A surface leucine, with a methionine beside it and several lysines nearby, marks the site on methionine–tRNA ligase where this nanobody is modelled to sit. All structures and binding effects here are computed, and none is measured.

The target sequence is: MENNSAAAPSTTTEPTEVSAASSPVEEKTTITFDDFVKVELVVGQILEAEAVAGSEKLLKLRVDLGAERGERQILAGIAKHYPADEVIGRKIVVVANLKPRKMMGMLSEGMLLAASNSAGGLELINPGTTPAPGTRVS

The starting nanobody is: EVQLVESGGGLVQPGGSLTLSCAASGFTSPIEEMAWYRQAPGKKRELVAFIDDDGNTDYMDSVKGRFTISRDNAKNSVYLQMNSLRAEDTAVYYCAAADEDSVEFSWGQGTLVTVSS

Predicted starting complex, target first:
């Protein structure tokens, strides 16, 4: 779509360009398999969920990541799409090896995956019903 | 080398109080996040309390109103005041901390708290 090369000048230009600024599809480079395996994706199960005071977007989740990783608090920007009581019990996919992050004075230890679309919809990625919490996803 | 050393665990009766302490050393930048976790026998480790470098705190629901986390930045220490203790608070309590350069928490060795009549 938009993006950047120096072939022809301005007004006949066309369009385009720019990445950046705008957008597009090709802003990321190819990664190797070794790069992908650095990300630890696991099945989690939401044990508790509540809205975060002062935020319209965040839910505070307690998530079971299996016996080895334990239970973790994860803050997730899904409140506009999922009421807190409707996510309890769901299995989700979590990035388990992110640096712990403080958000609004609370700790977040991971990131769940969701698919979003340009119309503002968002759906949690569902690993199915069989995998136990802590199962590696690849 | 980063080290976290917990102290203050012990045996206490239901309704009693304990103060846990954790002294951190070896961090090369100011500590940002400090937390207490616990693991009871047969249970998964869980976050109990969190405090950040601005003094904001957060607690698991079952300990709200009974436990208070605090920190002393001059001593690189974090504390957990535990009041109104219950049998279900019995666990090994672990201190965790990270500075701005950390890629993961550093952990203490744990201190055992037993609440029993």
């Amino acid at each position: 779509m938009e993006n950047n090369s120096a072939a022809a000048p301005s007004t006949t230009t066309e369009p385009t360009e720019v990445s950046a600024a705008s957008s597009p599809v090709e802003e990321k480079t190819t990664i190797t398999f070794d790069d992908f395996v650095k990300v630890e994706l696991v099945v989690g199960q939401i044990l508790e969920a509540e809205a975060v005071a002062g935020s319209e977007k965040l839910l505070k989740l307690r998530v079971d990541l299996g016996a080895e990783r334990g239970e973790r608090q994860i803050l997730a920007g899904i409140a506009k799409h999922y009421p807190a009581d409707e996510v309890i019990g769901r299995k989700i996919v979590v990035v388990a090896n992110l640096k712990p992050r403080k958000m609004m004075g609370m700790l977040s230890e991971g990131m769940l995956l969701a698919a979003s679309n340009s119309a503002g919809g968002l759906e949690l990625i569902n690993p199915g019903t069989t995998p136990a919490p802590g199962t590696r996803v690849s | 080398e980063v080290q976290l050393v917990e102290s203050g665990g012990g045996l206490v009766q239901p309704g009693g109080s304990l103060t846990l302490s954790c002294a951190a050393s070896g961090f090369t930048s100011p500590i940002e996040e400090m937390a207490w976790y616990r693991q009871a026998p047969g249970k998964k480790r869980e976050l109990v309390a969190f405090i950040d470098d601005d003094g904001n705190t957060d607690y698991m629901d079952s300990v709200k109103g009974r436990f208070t986390i605090s920190r002393d930045n001059a001593k690189n220490s974090v504390y957990l005041q535990m009041n109104s203790l219950r049998a279900e608070d019995t666990a090994v309590y672990y201190c965790a901390a990270a500075d701005e350069d950390s890629v993961e928490f550093s952990w203490g060795q744990g201190t055992l708290v037993t609440v029993s009549s």

Residues are numbered sequentially along each chain, not by an antibody scheme. Swaps are always in the binder, and each mutant is built on and compared with the baseline, the best design so far.

Stronger or weaker: which describes the predicted binding of Asp53→Arg + Asp54→Glu + Tyr59→Gly? Weaker, so the starting design remains the baseline. Of these CDR2 residues, Asp53 forms a salt bridge with target Lys102, while Asp54 and Tyr59 only graze the target. The mutant has no reliable pose, but arginine plausibly turns an attraction to the lysine into repulsion.

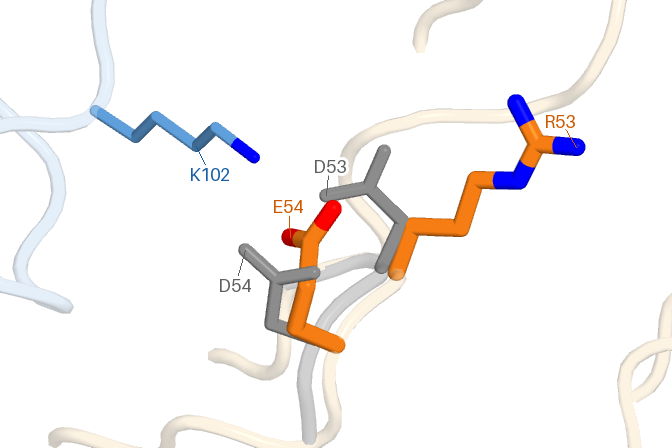
Asp53→Arg + Asp54→Glu beside target Lys102, with old side chains in gray, new ones in orange and target residues in blue. These views use one predicted model apiece and draw its polar contacts as dashes; the text goes by what most predictions agree on, which may be fewer bonds.

If Asp53→Leu + Tyr59→Trp were made, would the binder lose grip? Yes, its grip is predicted to loosen, and both swaps are dropped. Leucine cannot keep the salt bridge to target Lys102, and tryptophan adds bulk where tyrosine just brushes target Lys60. Either could matter, as the new contacts are uncertain.

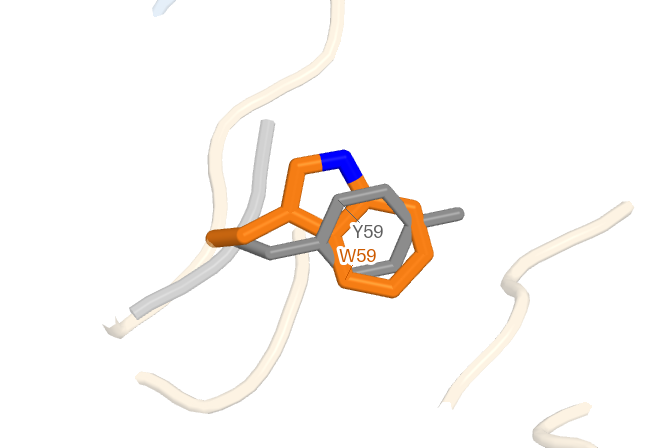
Tyr59→Trp, with no target residue close enough to be drawn.

After Asp58→Tyr + Phe105→Leu, does the nanobody bind more or less avidly? Less avidly, by prediction, so the baseline stands. In CDR2, Asp58 pairs with target Lys60, hydrogen-bonds to target Gln73 and rests against target Met106. In CDR3, Phe105 lies on the target's Pro100 and Leu107. No dependable pose emerges, perhaps because a charge pair and a broad nonpolar surface go together.

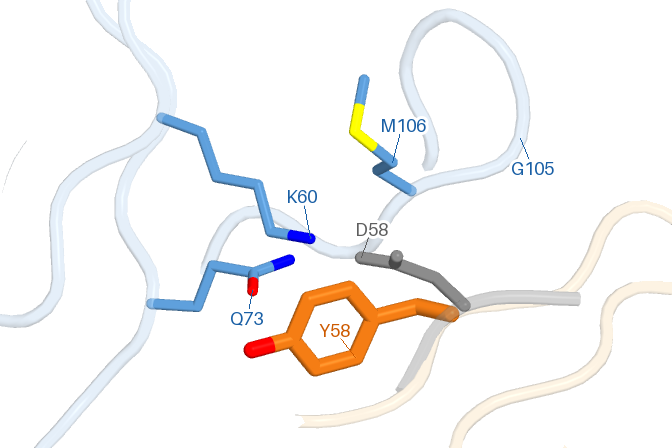
Asp58→Tyr with target Lys60, Gln73, Gly105 and Met106.

Is Asp52→Asn + Ser102→Thr worse at binding than the baseline? Yes, it is modelled as worse and is not kept. Asp52 in CDR2 leans on target Lys102, while Ser102 in CDR3 hardly reaches target Lys99. Removing a negative charge beside a lysine could cost attraction in this setting, but the mutant cannot be placed well enough to tell.

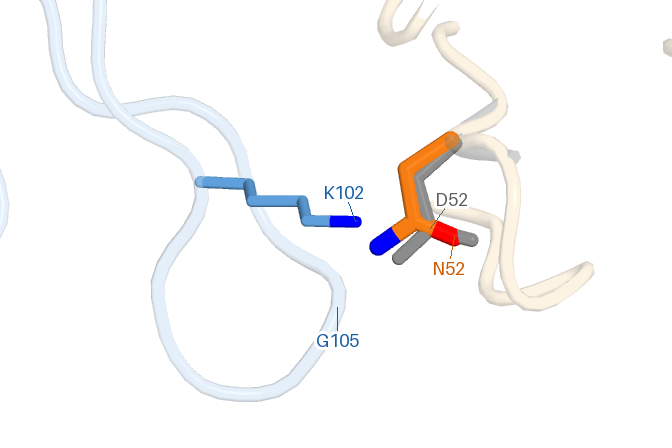
Asp52→Asn with target Lys102 and Gly105.

Would Glu32→Ala + Met34→Phe + Asp58→Glu bind any differently from the baseline? Yes, it is expected to bind more weakly, and nothing carries forward. Neither Glu32 nor Met34, both in CDR1, has a steady target contact. Glutamate at 58 keeps the charge but may overreach the target's Lys60 and Gln73. Without a settled pose, that remains an inference.

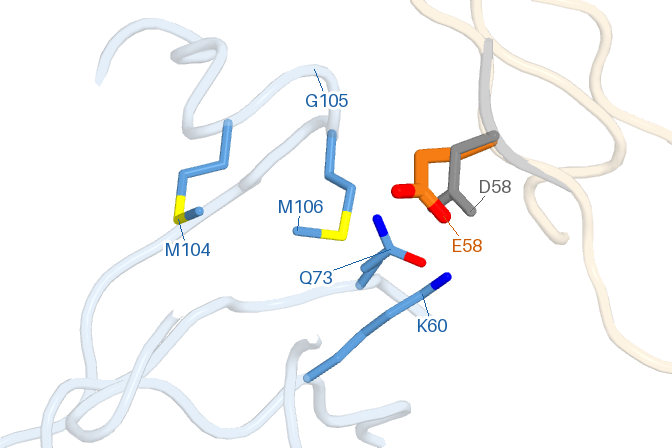
Asp58→Glu with target Lys60, Gln73, Met104, Gly105 and Met106.

Stronger or weaker: which fits Glu33→Phe + Asp54→Glu + Ala98→Asn? Much stronger in the prediction, and this mutant becomes the baseline. In CDR1, Glu33 only skims the target's Pro100 and Lys102, whereas Phe33 nestles against its Pro100, Arg101, Lys102 and Leu107. An aromatic ring suits proline, leucine and the hydrocarbon stems of basic side chains. Glu54 still just grazes target Lys102, and Asn98 in CDR3 gains only a faint touch on target Lys99 and Pro100, so Phe33 is the likeliest contributor, though it is not isolated.

Elsewhere, binder Phe105 takes over from Tyr37 in packing against target Glu109. Binder Asp53 loses its salt bridge to target Lys102, and binder Asn56 no longer packs against target Gly105.

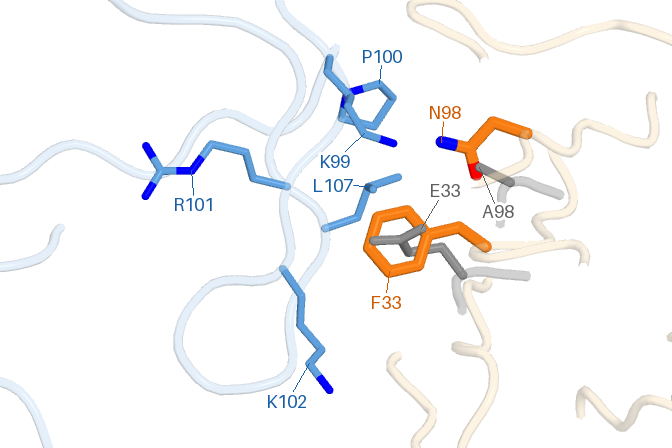
Glu33→Phe + Ala98→Asn with target Lys99, Pro100, Arg101, Lys102 and Leu107.

Would Asp58→Glu + Phe105→Tyr loosen the binder's grip? Yes, the computed grip loosens greatly, and the baseline holds. Here Asp58 rests on target Met106, and Phe105 on the target's Pro100, Leu107 and Glu109. The swaps add only a methylene and a hydroxyl, yet no credible pose remains, suggesting a close fit at one or both positions.

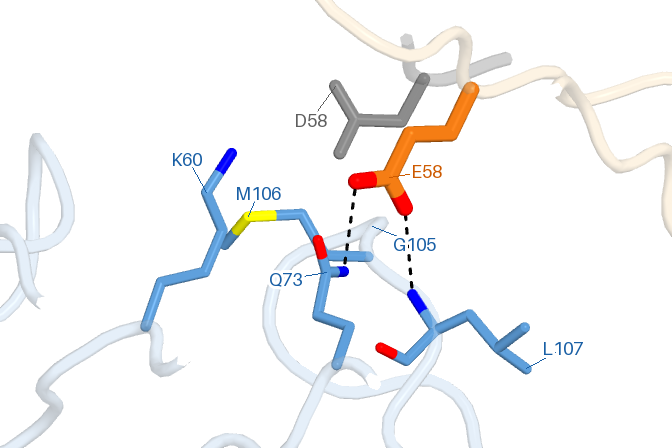
Asp58→Glu with target Lys60, Gln73, Gly105, Met106 and Leu107.

After Phe50→Met + Asp99→Lys, is binding more or less avid? Far less avid, as modelled, so both swaps are discarded. Phe50 in CDR2 lies against the target's Lys102, Met106 and Leu107, and Asp99 in CDR3 brushes target Lys99. The new contacts are unresolved, but flexible methionine may fit poorly, and the added lysine may be repelled by the target's own.

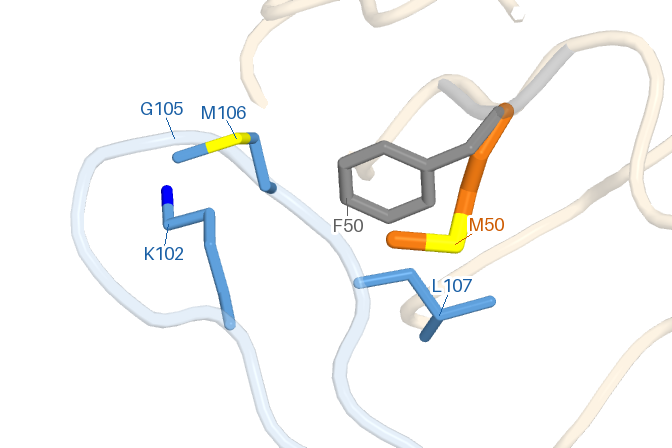
Phe50→Met with target Lys102, Gly105, Met106 and Leu107.

Is Phe50→Val + Asp52→Asn a worse binder than the baseline? No, it is predicted to be better, and it becomes the new baseline. Of the ring's contacts, Val50 keeps only target Leu107. Asn52 still leans on target Lys102 but trades a salt bridge with it for a hydrogen bond to the backbone of target Gly105.

Binder Phe33 now also reaches target Met106, Asp53 regains its bridge to target Lys102, and Asp58 hydrogen-bonds to target Gln73. In the binder's framework, Lys44 loses contact with target Gly70, and Leu47 with target Leu107. The smaller valine may let its neighbours settle differently. Since Asp52→Asn also appears in an earlier, weaker mutant, its value may depend on the residues around it.

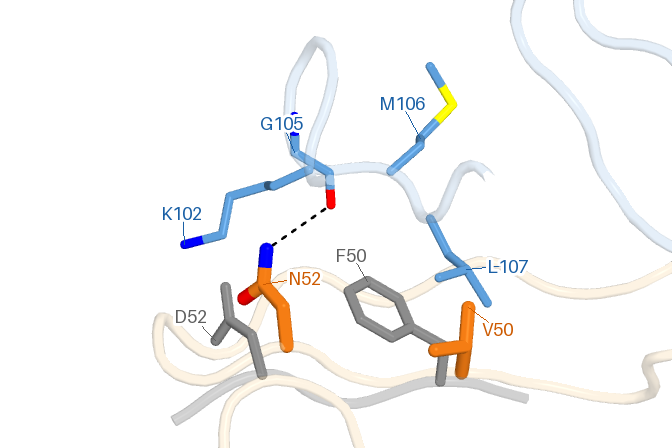
Phe50→Val + Asp52→Asn with target Lys102, Gly105, Met106 and Leu107.

Would Phe33→Leu + Glu100→Trp change how the nanobody binds? Yes, predicted binding is far weaker, and the baseline is unchanged. Leucine is nonpolar but probably cannot cover the target patch from Pro100 to Leu107 as the flat ring does. Tryptophan also removes a CDR3 acid lying near target Lys99. No trustworthy pose separates these effects.

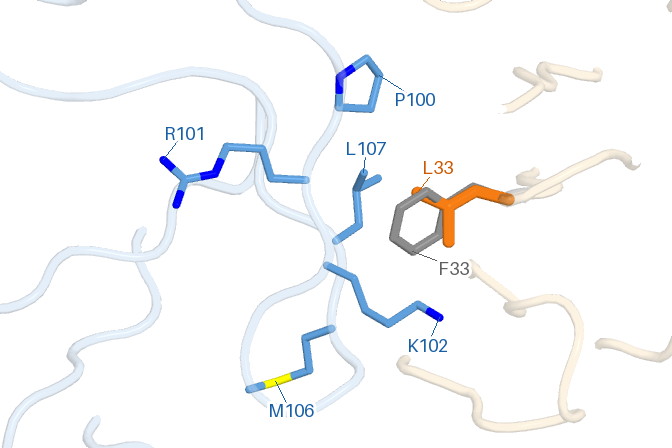
Phe33→Leu with target Pro100, Arg101, Lys102, Met106 and Leu107.

Which word suits Glu54→Thr + Ser102→Leu + Phe105→Trp, stronger or weaker? Weaker, by a large computed margin, so none is kept. Trp105 retains the ring's contacts with target Pro100, Leu107 and Glu109 and adds a hydrogen bond to that glutamate. Thr54 loses a faint touch on target Lys102, and Leu102, like serine, merely grazes target Lys99.

Binder Lys64 gains a salt bridge to target Glu50, but Glu32 loses one to target Lys99, and Asn52 stops packing against target Lys102. These mixed changes do not readily explain so large a drop.

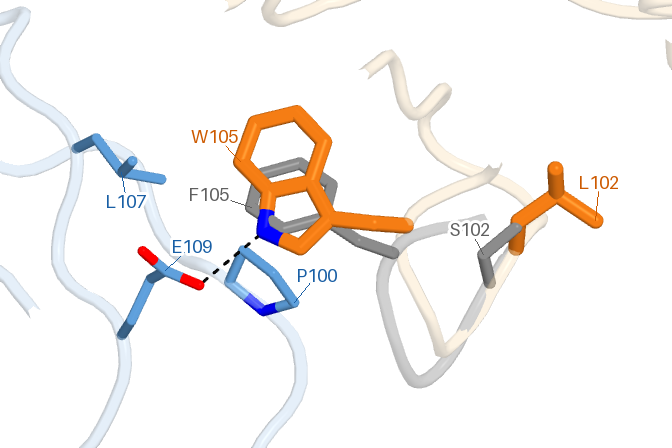
Phe105→Trp + Ser102→Leu with target Pro100, Leu107 and Glu109.

If Val50→Leu + Ser102→Phe + Val103→Ile were made, would it lose grip? Yes, the modelled grip loosens sharply, and the mutant is set aside. Val50 sits on target Leu107, while the two CDR3 residues skirt the target loop from Leu98 to Pro100. Each swap adds bulk and changes shape, which may disturb the fit, though no clear pose shows how.

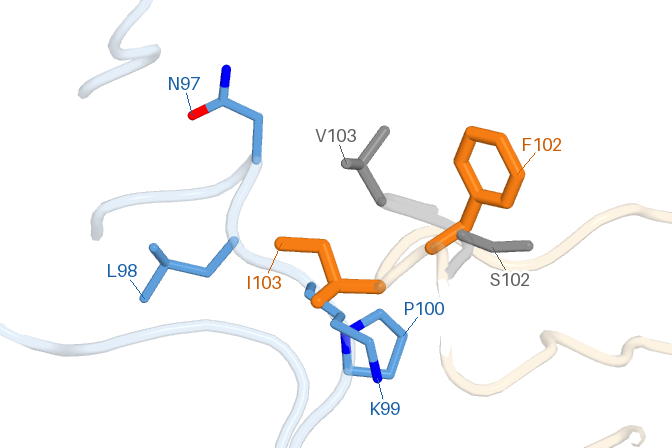
Val103→Ile + Ser102→Phe with target Asn97, Leu98, Lys99 and Pro100.

After Phe33→Gly + Glu100→Tyr, does the binder hold on more or less avidly? Much less avidly, the prediction says, and the baseline stays. The mutant's placement is uncertain, but glycine has no side chain to replace the ring's broad contact. That seems a greater loss than Glu100's glancing touch on target Lys99.

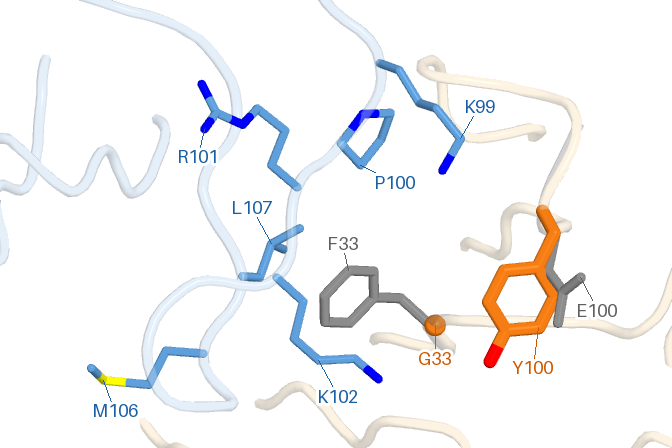
Phe33→Gly + Glu100→Tyr with target Lys99, Pro100, Arg101, Lys102, Met106 and Leu107.

Is Val50→Trp + Asn56→Ile + Asp58→Tyr worse at binding than the baseline? Yes, it is computed to be far worse, and these CDR2 swaps are dropped. Tryptophan may crowd target Leu107, and tyrosine cannot reproduce Asp58's salt bridge to target Lys60. Asn56, which scarcely meets target Gly105, has less to lose. No firm pose confirms this reading.

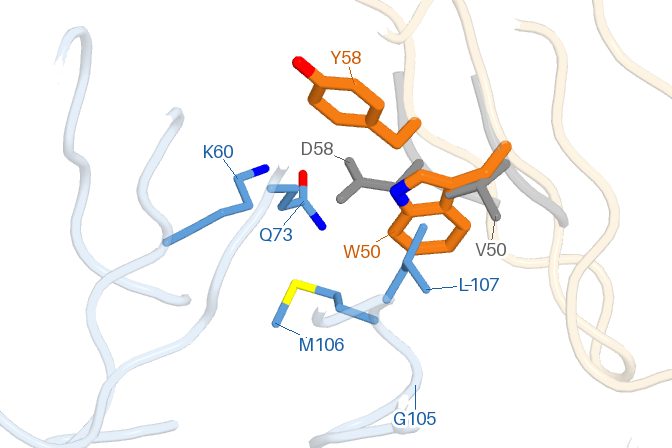
Val50→Trp + Asp58→Tyr with target Lys60, Gln73, Gly105, Met106 and Leu107.

Would Phe33→Trp + Asp58→Met + Val103→Lys bind any differently? Yes, far more weakly by prediction, so the baseline remains. The new contacts cannot be read reliably. Tryptophan may outgrow the space phenylalanine fills, methionine lacks the carboxylate that engages target Lys60 and Gln73, and Lys103 brings positive charge near target Lys99.

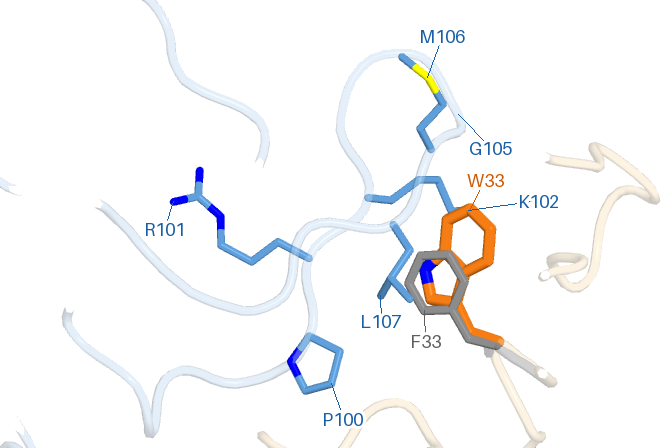
Phe33→Trp with target Pro100, Arg101, Lys102, Gly105, Met106 and Leu107.

Stronger or weaker: how does Asp58→Thr + Glu100→Arg bind? Much weaker binding is expected, and neither swap survives. Threonine gives up the charge pairing with target Lys60, and arginine reverses a charge near target Lys99. The pose is undetermined, but both changes plausibly make a poorer match for these lysines.

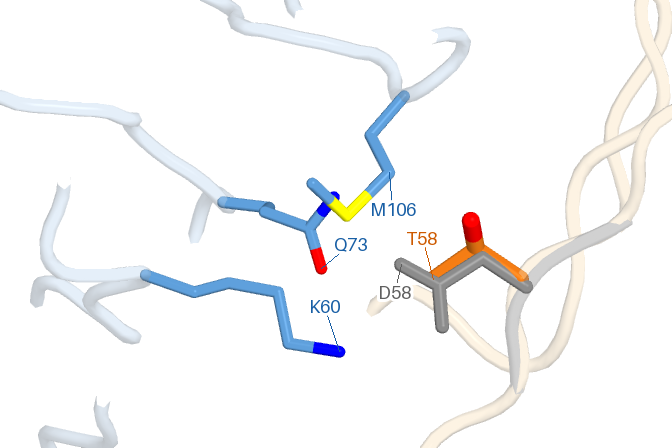
Asp58→Thr with target Lys60, Gln73 and Met106.

Would Phe33→Glu + Val50→Phe + Ser102→Thr cost the binder grip? Yes, its predicted grip loosens, and the baseline is retained. With the starting residues back at 33 and 50, the nanobody adopts a different pose. Glu33 touches target Lys102 and hydrogen-bonds to the backbone of target Met104 and Gly105. Phe50 rests on target Met104, and Thr102 makes a backbone hydrogen bond to target Lys102. Neither 33 nor 50 now covers target Leu107, and the new polar contacts apparently do not compensate.

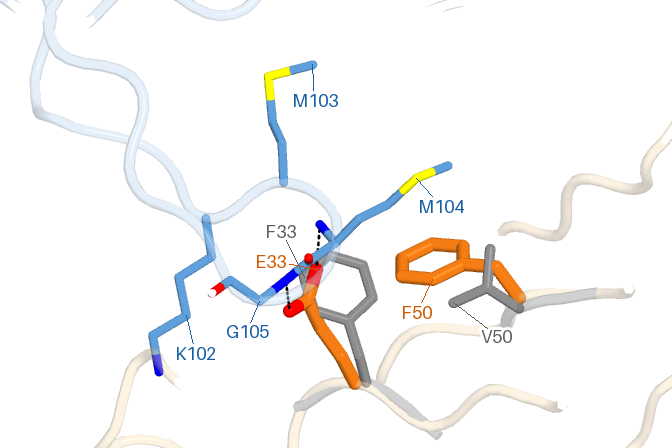
Phe33→Glu + Val50→Phe with target Lys102, Met103, Met104 and Gly105.

After Glu32→Asp + Asp58→Asn, is binding more or less avid? Far less avid, as computed, so the mutant is not adopted. In the baseline, Glu32 bridges to target Lys99 and Asp58 to target Lys60. Shortening one acid and neutralizing the other could undo both pairs, although no convincing pose is available to show it.

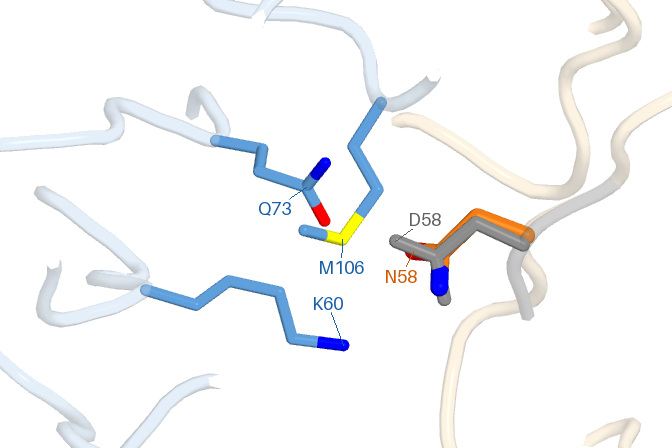
Asp58→Asn with target Lys60, Gln73 and Met106.

The best design overall carries Glu33→Phe + Phe50→Val + Asp52→Asn + Asp54→Glu + Ala98→Asn. It is predicted to bind far better than the start, with moderate confidence in its interface.

Its sequence is: EVQLVESGGGLVQPGGSLTLSCAASGFTSPIEFMAWYRQAPGKKRELVAVINDEGNTDYMDSVKGRFTISRDNAKNSVYLQMNSLRAEDTAVYYCAANDEDSVEFSWGQGTLVTVSS

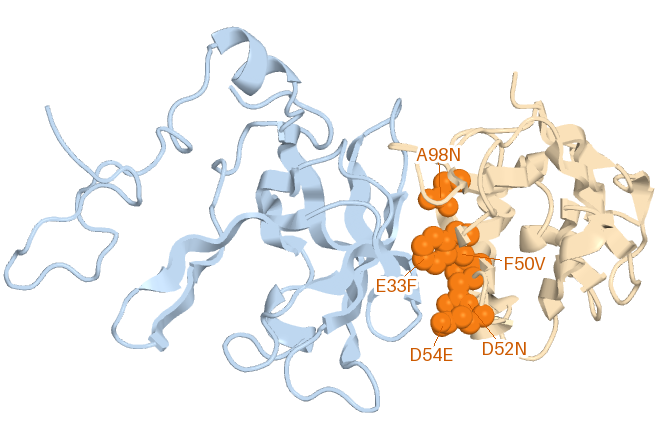
The whole final complex, with the target in pale blue, the binder in pale orange and side chains that differ from the start as orange spheres.

The predictions favor a binder with a nonpolar centre and well-placed acids around it, though swaps always come in groups and individual roles are inferred. Phenylalanine at 33 spreads over the target's Pro100, Arg101, Lys102, Met106 and Leu107, while phenylalanine at 105 and compact valine at 50 close in on the same leucine. Alongside that valine, the amide of Asn52 bonds to the target backbone. Binder Glu32, Asp53 and Asp58 pair with target Lys99, Lys102 and Lys60, respectively. The framework adds links that no swap tests: Tyr37 to target Glu109, Lys44 to target Asp64, and Arg45 to the backbone of target Arg69 and Glu71.

The same predictions argue against resizing either phenylalanine, enlarging Val50 or placing positive charge near the target's lysines. They also favor leaving Asp58 alone, since every mutant that replaces it, even with glutamate or asparagine, is modelled to bind more weakly.